Nanobody design against a Hymenobacter lipocalin-like domain-containing protein

Target sequence: MPRTIYLFLLSLLVFCSACKKEKEEAKPAPALEGRWEYKSTTEYTYDANGKVVSQKESVNPDPYHMDITTTTLTYIDARTNQPESYPSNIKREGDILYFLPGTSTKGQILNLTEHTLTLRYDNRWGNPGAALLYAFDEHYVR

Starting nanobody, numbered sequentially rather than by an antibody scheme: QVQLVESGGGLVQPGRSLRLSCAASGYSIRFFPAAWYRQAPGKQRELVASIFSSGSANYADSVKGRFTISRDNGKNTVYLQMNSLKPEDTAVYYCNVVEPGYWGQGTQVTVSS

Predicted starting complex, target first:
């Protein structure tokens, strides 16, 4: 019987709603925040109907970490341990990670565990009216 | 501070070629996909070409076989080679790297006889 379930239930009881089912056997959700080490990329392309027509595994030859706080995301060169740019300002809403300002530049959290993170981006980054043409999943570990 | 600066545009006759460059400063592009967009007067901005950090490229149907996107991470620069230019390619061309809010000022390409 995990102790985290009753702590979670105490929080839900303060809200006094049935929105959280009593059947939760939850550990605390894994934190998005922390240092993530880049591992690989899955590249996708699509046809006009939104069907995947190619899927390719690749590795960026330049090793990096991704440092995430509640409000920033920073890419760090793994060889020098130096930032590659100014931090991006971010906001998380559920499984969507917005890059501020605005809402047109976003990634989707496809997978988050204590040790793994997968972020999806697609070609509509900064151009939300475009048809879907390509996407990529970046895979991280910690 | 971060800048993306496009260059290489100009006035050319149909069937000719141009090469656009997008130089990034204050920001390393090597981890991210990059793209070229264009916007003709009175039209919405459209994706022209994109390139993954791996070098894999994608193209709008209207430019496939004529345009080639490439990147040189050591020079922090993205390129668009535009061959067999048509009047319909007339637009301001913008580069973008997958990072919030960073666009260049654009470079004008005009194709007319």
């Amino acid at each position: 019987m995990p102790r985290t379930i009753y702590l979670f239930l105490l929080s839900l009881l303060v809200f006094c709603s049935a929105c959280k089912k009593e059947k939760e056997e939850a550990k605390p959700a894994p934190a998005l925040e922390g240092r993530w080490e880049y591992k690989s990329t899955t590249e996708y392309t699509y046809d006009a109907n939104g069907k995947v027509v190619s899927q390719k595994e690749s590795v960026n030859p330049d090793p990096y970490h991704m440092d995430i706080t509640t409000t920033t995301l920073t890419y760090i060169d793994a060889r020098t341990n130096q930032p590659e740019s100014y931090p991006s300002n971010i906001k998380r809403e559920g499984d969507i990670l917005y890059f501020l300002p605005g809402t047109s530049t976003k990634g989707q959290i496809l997978n988050l565990t204590e040790h793994t993170l997968t972020l999806r981006y697609d070609n509509r980054w900064g151009n939300p009216g475009a048809a879907l043409l390509y996407a990529f999943d970046e895979h991280y570990v910690r | 501070q971060v800048q993306l600066v496009e260059s290489g545009g100009g006035l050319v006759q149909p069937g000719r070629s141009l090469r656009l460059s997008c130089a990034a400063s204050g920001y390393s592009i090597r981890f991210f996909p990059a793209a070229w967009y264009r916007q003709a007067p009175g039209k919405q901005r459209e994706l022209v070409a994109s390139i993954f950090s791996s070098g894999s490229a994608n193209y709008a149907d209207s430019v496939k076989g004529r345009f080639t996107i490439s990147r040189d991470n050591g020079k922090n620069t993205v390129y668009l080679q535009m061959n067999s230019l048509k009047p319909e390619d007339t637009a301001v061309y913008y580069c973008n790297v997958v990072e919030p809010g960073y666009w260049g000022q654009g470079t004008q390409v005009t194709v007319s006889s």

All structures and binding outcomes here are computed predictions, not measurements.

The first variant is S28H/P100M. Binder S28, in CDR1, hydrogen-bonds to target E84, including backbone to backbone, while P100, in CDR3, packs against target F99 and W125. The predicted effect is strongly unfavorable for binding. No reliable pose emerges, so contacts cannot explain the result or single out either substitution. The starting design stays.

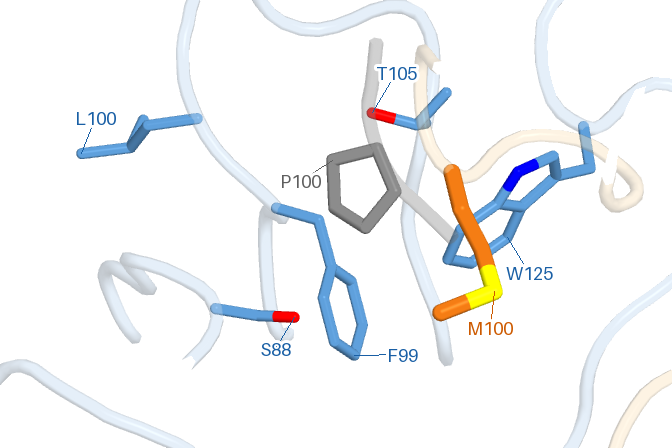
P100M laid onto the earlier pose near target S88, F99 and W125, with the old side chain gray, the new one orange and target residues blue. These views use one predicted model apiece and draw its polar contacts as dashes; the description keeps to bonds found in a majority of the models.

F52D/S54Y alters CDR2, where F52 lies against target E43, Y134, A135 and F136, and S54 hydrogen-bonds to E43. The prediction is that binding hardly changes. The nanobody adopts a different pose, with D52 hydrogen-bonding to target Y134 and Y54 resting on Y121 and F136. The new ring may compensate for the lost one, but the pair is not kept.

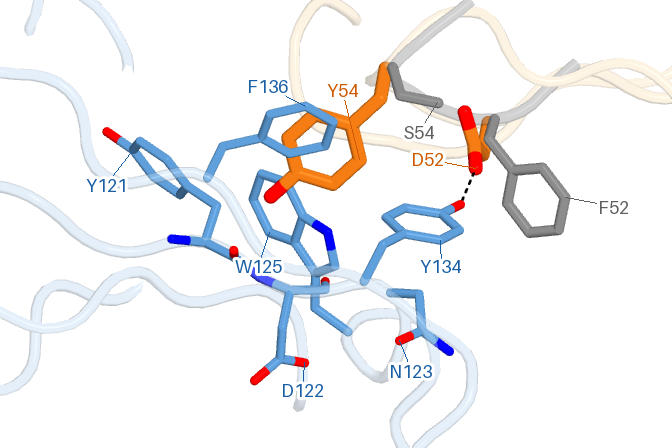
F52D/S54Y near target Y121, Y134 and F136, with the old binder laid onto the new pose.

In F31V/S50N, the CDR1 residue F31 starts out against target D62, Y64, Y75 and E84, and the CDR2 residue S50 against Y134. Computed binding is essentially unaltered. V31 still reaches target Y64 and Y75, and N50 still meets Y134, so a smaller hydrophobic group may suffice at 31. Neither substitution is carried forward.

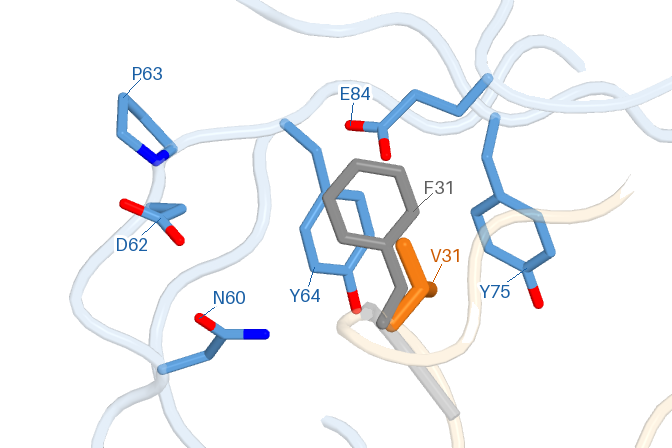
F31V beside target D62, Y64, Y75 and E84.

S28Y/V97G replaces the serine bonded to target E84 and a CDR3 valine that only grazes target W125. The pair appears to impair predicted binding. Y28 leans on E84 without the serine's hydrogen bonds, and G97 remains marginal to the interface. Losing those bonds could be costly, as could loosening the base of CDR3 with glycine. The starting design remains the best so far.

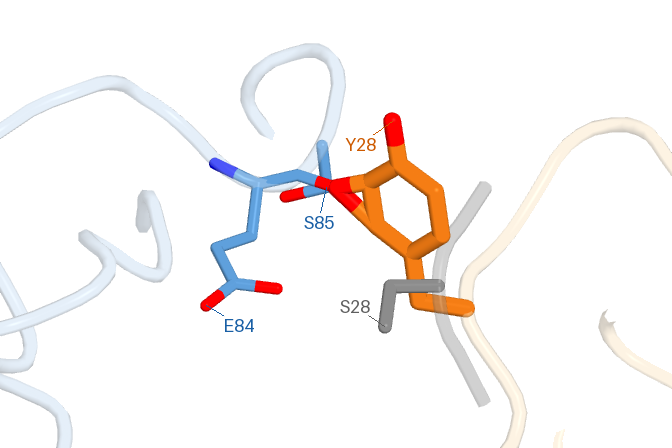
S28Y beside target E84 and S85.

R30K/F31Y changes two CDR1 neighbors. R30 forms salt bridges with target D62, D77 and E84 but sits near the like-charged R79, and F31 touches D62, Y64, Y75 and E84. The modelled effect is favorable for binding. K30 keeps the bridges to D77 and E84 and is clear of R79, while Y31 preserves the ring's contacts. Binder E99 also gains a hydrogen bond to target Y75. Less repulsion or a more polar ring beside acidic residues may help, and both substitutions enter the best design so far.

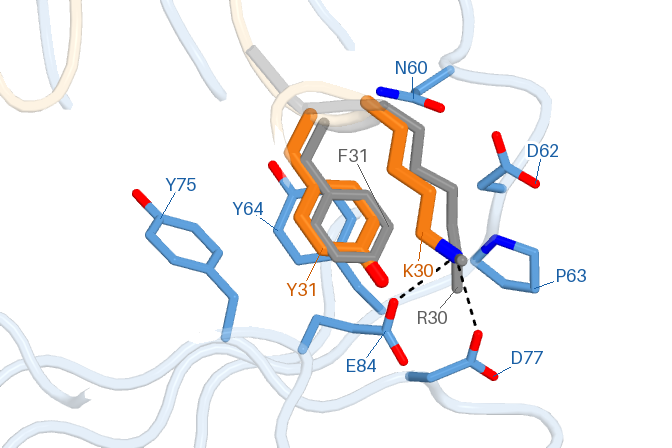
R30K/F31Y among target D62, Y64, Y75, D77 and E84.

Y31N/F52K replaces two aromatic residues, Y31 on target D62, Y64, Y75 and E84, and F52 on target E43, Y134 and F136. The prediction is sharply reduced binding, and the variant is dropped. It has no dependable pose to inspect. Each ring was replaced earlier at little net cost, so the trouble may lie in these particular polar side chains or in removing both rings together.

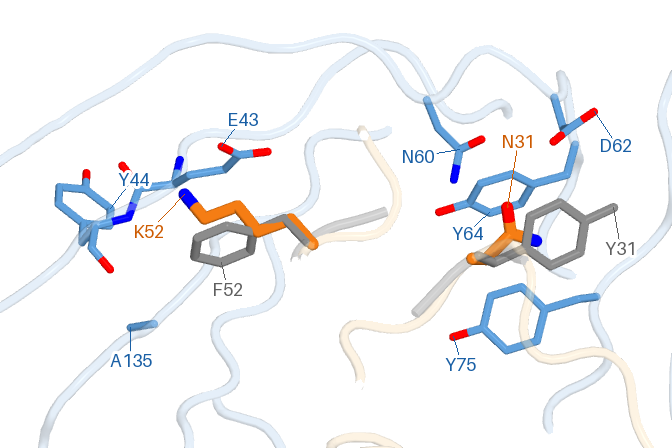
Y31N/F52K laid onto the earlier pose, near target E43, D62, Y64 and Y75.

P33L/E99A involves a CDR1 proline touching target F136 and a CDR3 glutamate that hydrogen-bonds to target Y75 and lies against Y75, F99 and W125. Computed binding stays about the same. L33 spans target Y134 and F136, whereas A99 touches only Y121. A gain at one position may cancel a loss at the other, and the variant is set aside.

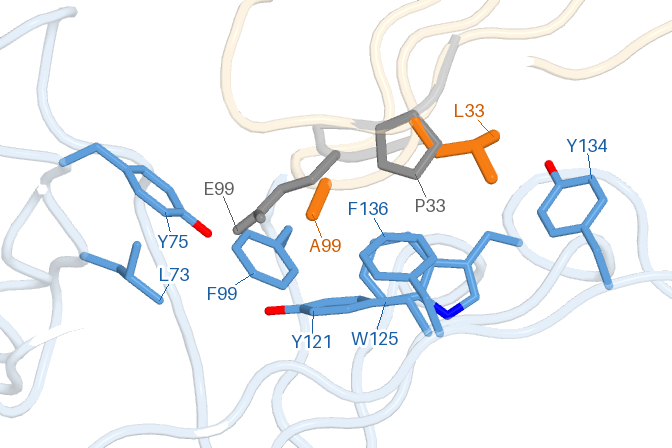
P33L/E99A near target Y75, F99, Y121, Y134 and F136.

P33L/A57P pairs the same replacement of the proline on target F136 with a change at CDR2 residue A57, which has no stable target contact. This appears to improve predicted binding. L33 again covers Y134 and F136, and the retained E99 gains a hydrogen bond to target Y121. Leucine plausibly suits the aromatic surface, although P57, still away from the target, could contribute by stiffening its loop. Both are kept.

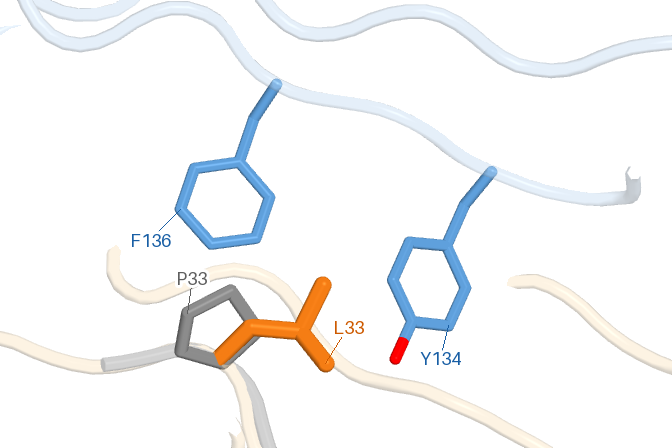
P33L against target Y134 and F136.

F32H is a single substitution at a CDR1 residue resting on target Y75. Its predicted effect on binding is favorable. H32 keeps that contact, while new hydrogen bonds link the backbone of binder G26 to that of target Y86, and binder S28 to target S85. The smaller, more polar ring may let CDR1 settle closer to this target loop. H32 joins the best design so far.

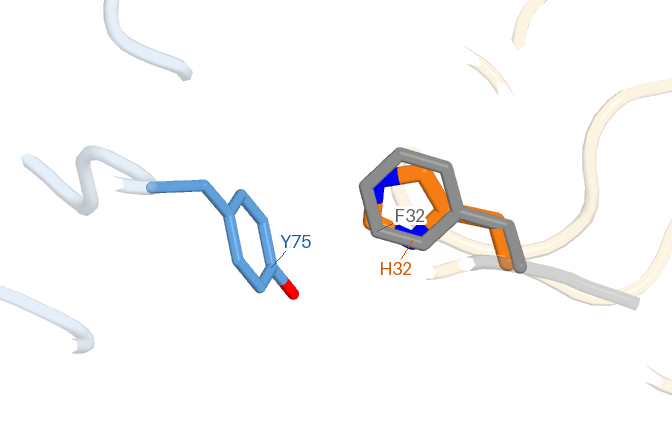
F32H beside target Y75.

In L33Y/E99L, the outgoing leucine covers target Y134 and F136. The outgoing glutamate hydrogen-bonds to target Y75 and touches Y121 and F136, close to the like-charged E138. The variant is predicted to reduce binding. Y33 contacts only F136, and L99 lies on target F99 and Y121 but cannot form the hydrogen bond. These losses seem to outweigh any relief of repulsion, and neither change is kept.

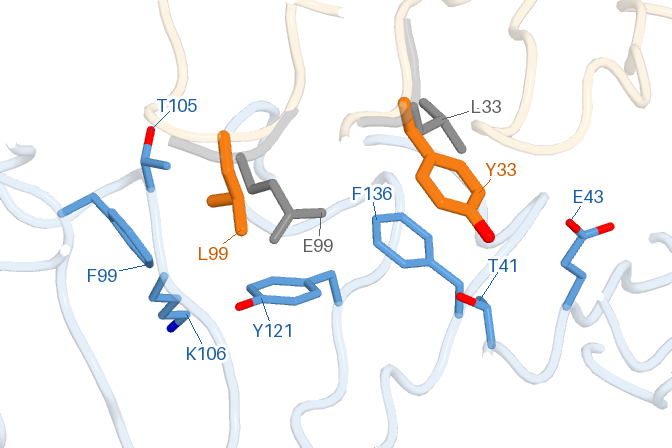
L33Y/E99L near target F99, Y121 and F136.

K30R/Y31K acts on the lysine bridging to target D77 and E84 and the tyrosine lying on target D62, Y64 and Y75. Computed binding is weaker. R30 bridges to D62 and E84 but loses D77 and a backbone hydrogen bond with target N60. K31 reaches Y64 and Y75 and forms its own salt bridge with E84. Extra positive charge apparently does not make up for what is lost, so K30 and Y31 stay.

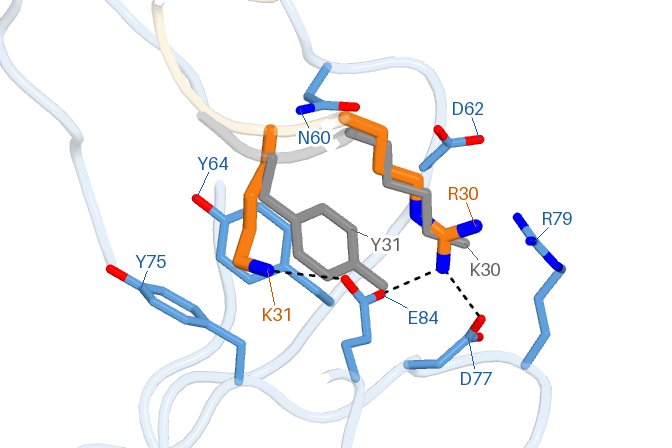
K30R/Y31K among target D62, Y64, Y75, D77 and E84.

K30N changes only the lysine, which touches target D62 and pairs with D77 and E84. It appears to impair predicted binding and is not adopted. N30 hydrogen-bonds to target N60 and D62, but the salt bridges disappear. A short, neutral side chain is probably a poorer match for this acidic patch than a long, positive one.

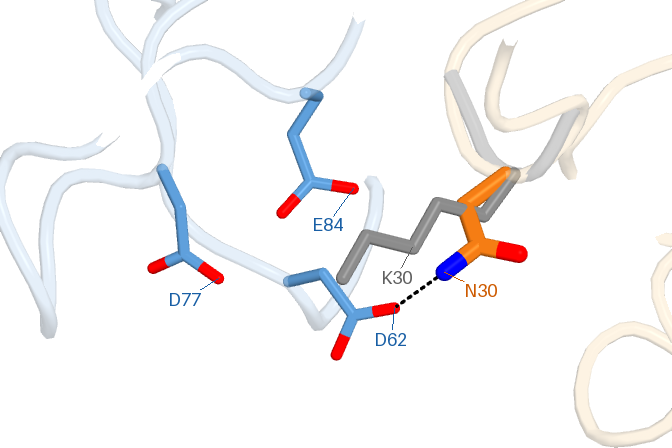
K30N near target D62, D77 and E84.

S56N/P100G replaces a CDR2 serine hydrogen-bonded to target K56 and the CDR3 proline on target F99. The modelled effect is favorable for binding. N56 hydrogen-bonds to target E43 instead, and G100 only brushes S88 and F99. Binder Y102 gains a hydrogen bond to target S88, and binder E99 now touches target E138. The longer amide or a more flexible CDR3 could be responsible, and both substitutions are carried forward.

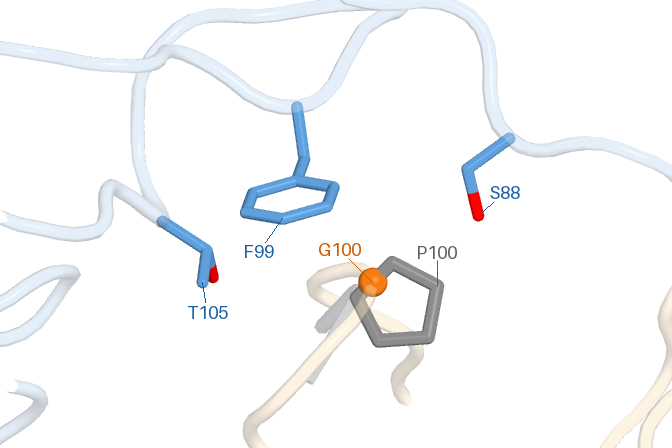
P100G near target S88, F99 and T105.

S28N revisits the CDR1 serine, which now touches target E84 and shares a backbone hydrogen bond with S85. The prediction is no real change in binding. N28 keeps both contacts and adds a hydrogen bond to E84, which may merely replace bonds to water. The best design so far retains serine.

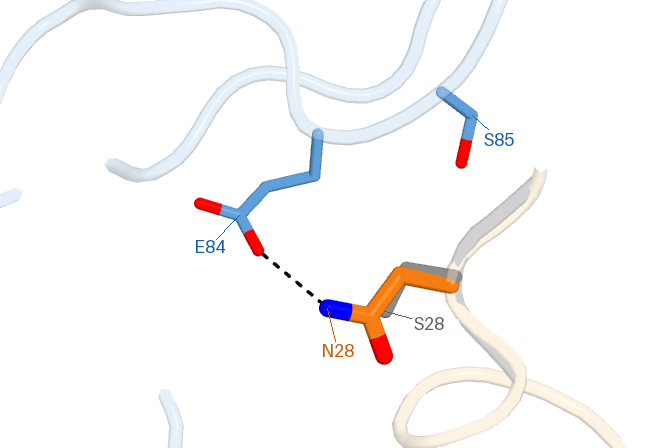
S28N beside target E84 and S85.

G100D puts an acid where the CDR3 glycine skims target S88 and F99. Computed binding is weaker. D100 hydrogen-bonds to S88, but binder E99 loses its contact with target E138. Lost backbone freedom, or another negative charge next to E99, may cost more than the bond provides. Glycine stays.

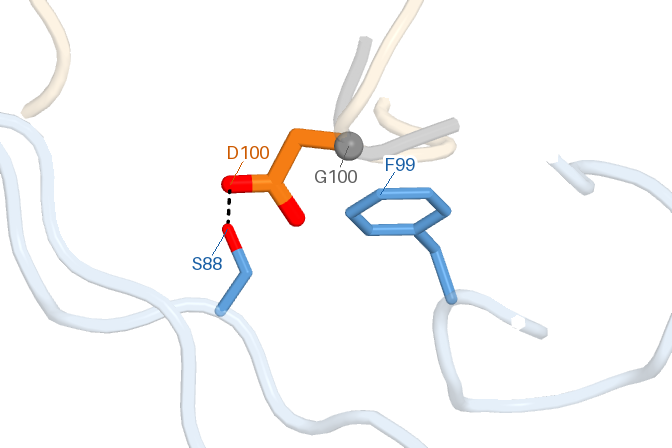
G100D beside target S88 and F99.

The best design overall carries R30K/F31Y/F32H/P33L/S56N/A57P/P100G. It has a confidently modelled interface and is predicted to bind far better than the starting nanobody.

Final sequence: QVQLVESGGGLVQPGRSLRLSCAASGYSIKYHLAAWYRQAPGKQRELVASIFSSGNPNYADSVKGRFTISRDNGKNTVYLQMNSLKPEDTAVYYCNVVEGGYWGQGTQVTVSS

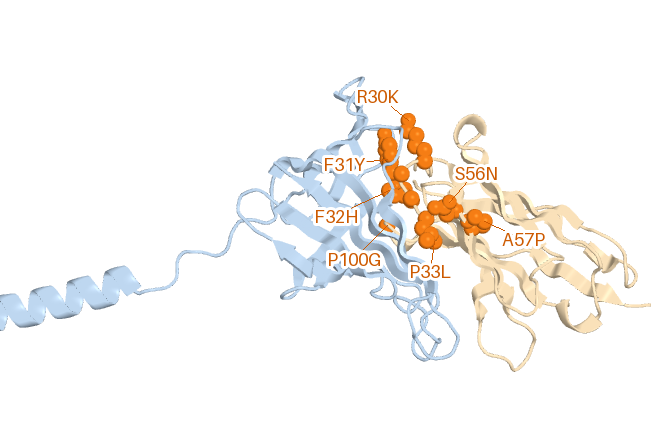
The final complex, with the target pale blue, the binder pale orange and side chains that differ from the start as orange spheres.

For this target, the predictions favor a CDR1 that matches both acidic and aromatic surfaces. Binder position 30 does best with lysine, reaching target D77 and E84. Position 31 suits tyrosine against target Y64 and Y75, and position 32 prefers histidine to phenylalanine beside Y75. Leucine at 33 covers target Y134 and F136, though its benefit is never isolated. A small polar residue, serine or asparagine, suits position 28 beside target E84 and S85.

In CDR2, the favored design places F52 on target E43, T45 and F136, with S54 and N56 hydrogen-bonding to E43. Its CDR3 sets V98 and E99 against target Y121 and F136, and leaves glycine at 100, with Y102 bonding to target S88. The predictions argue against asparagine at 30 and aspartate at 100. With less certainty, since these come only in pairs, they also discourage bulky rings at 28 or 33 and replacing the rings at 31 and 52 together with polar side chains. An added hydrogen bond or salt bridge does not by itself promise better predicted binding.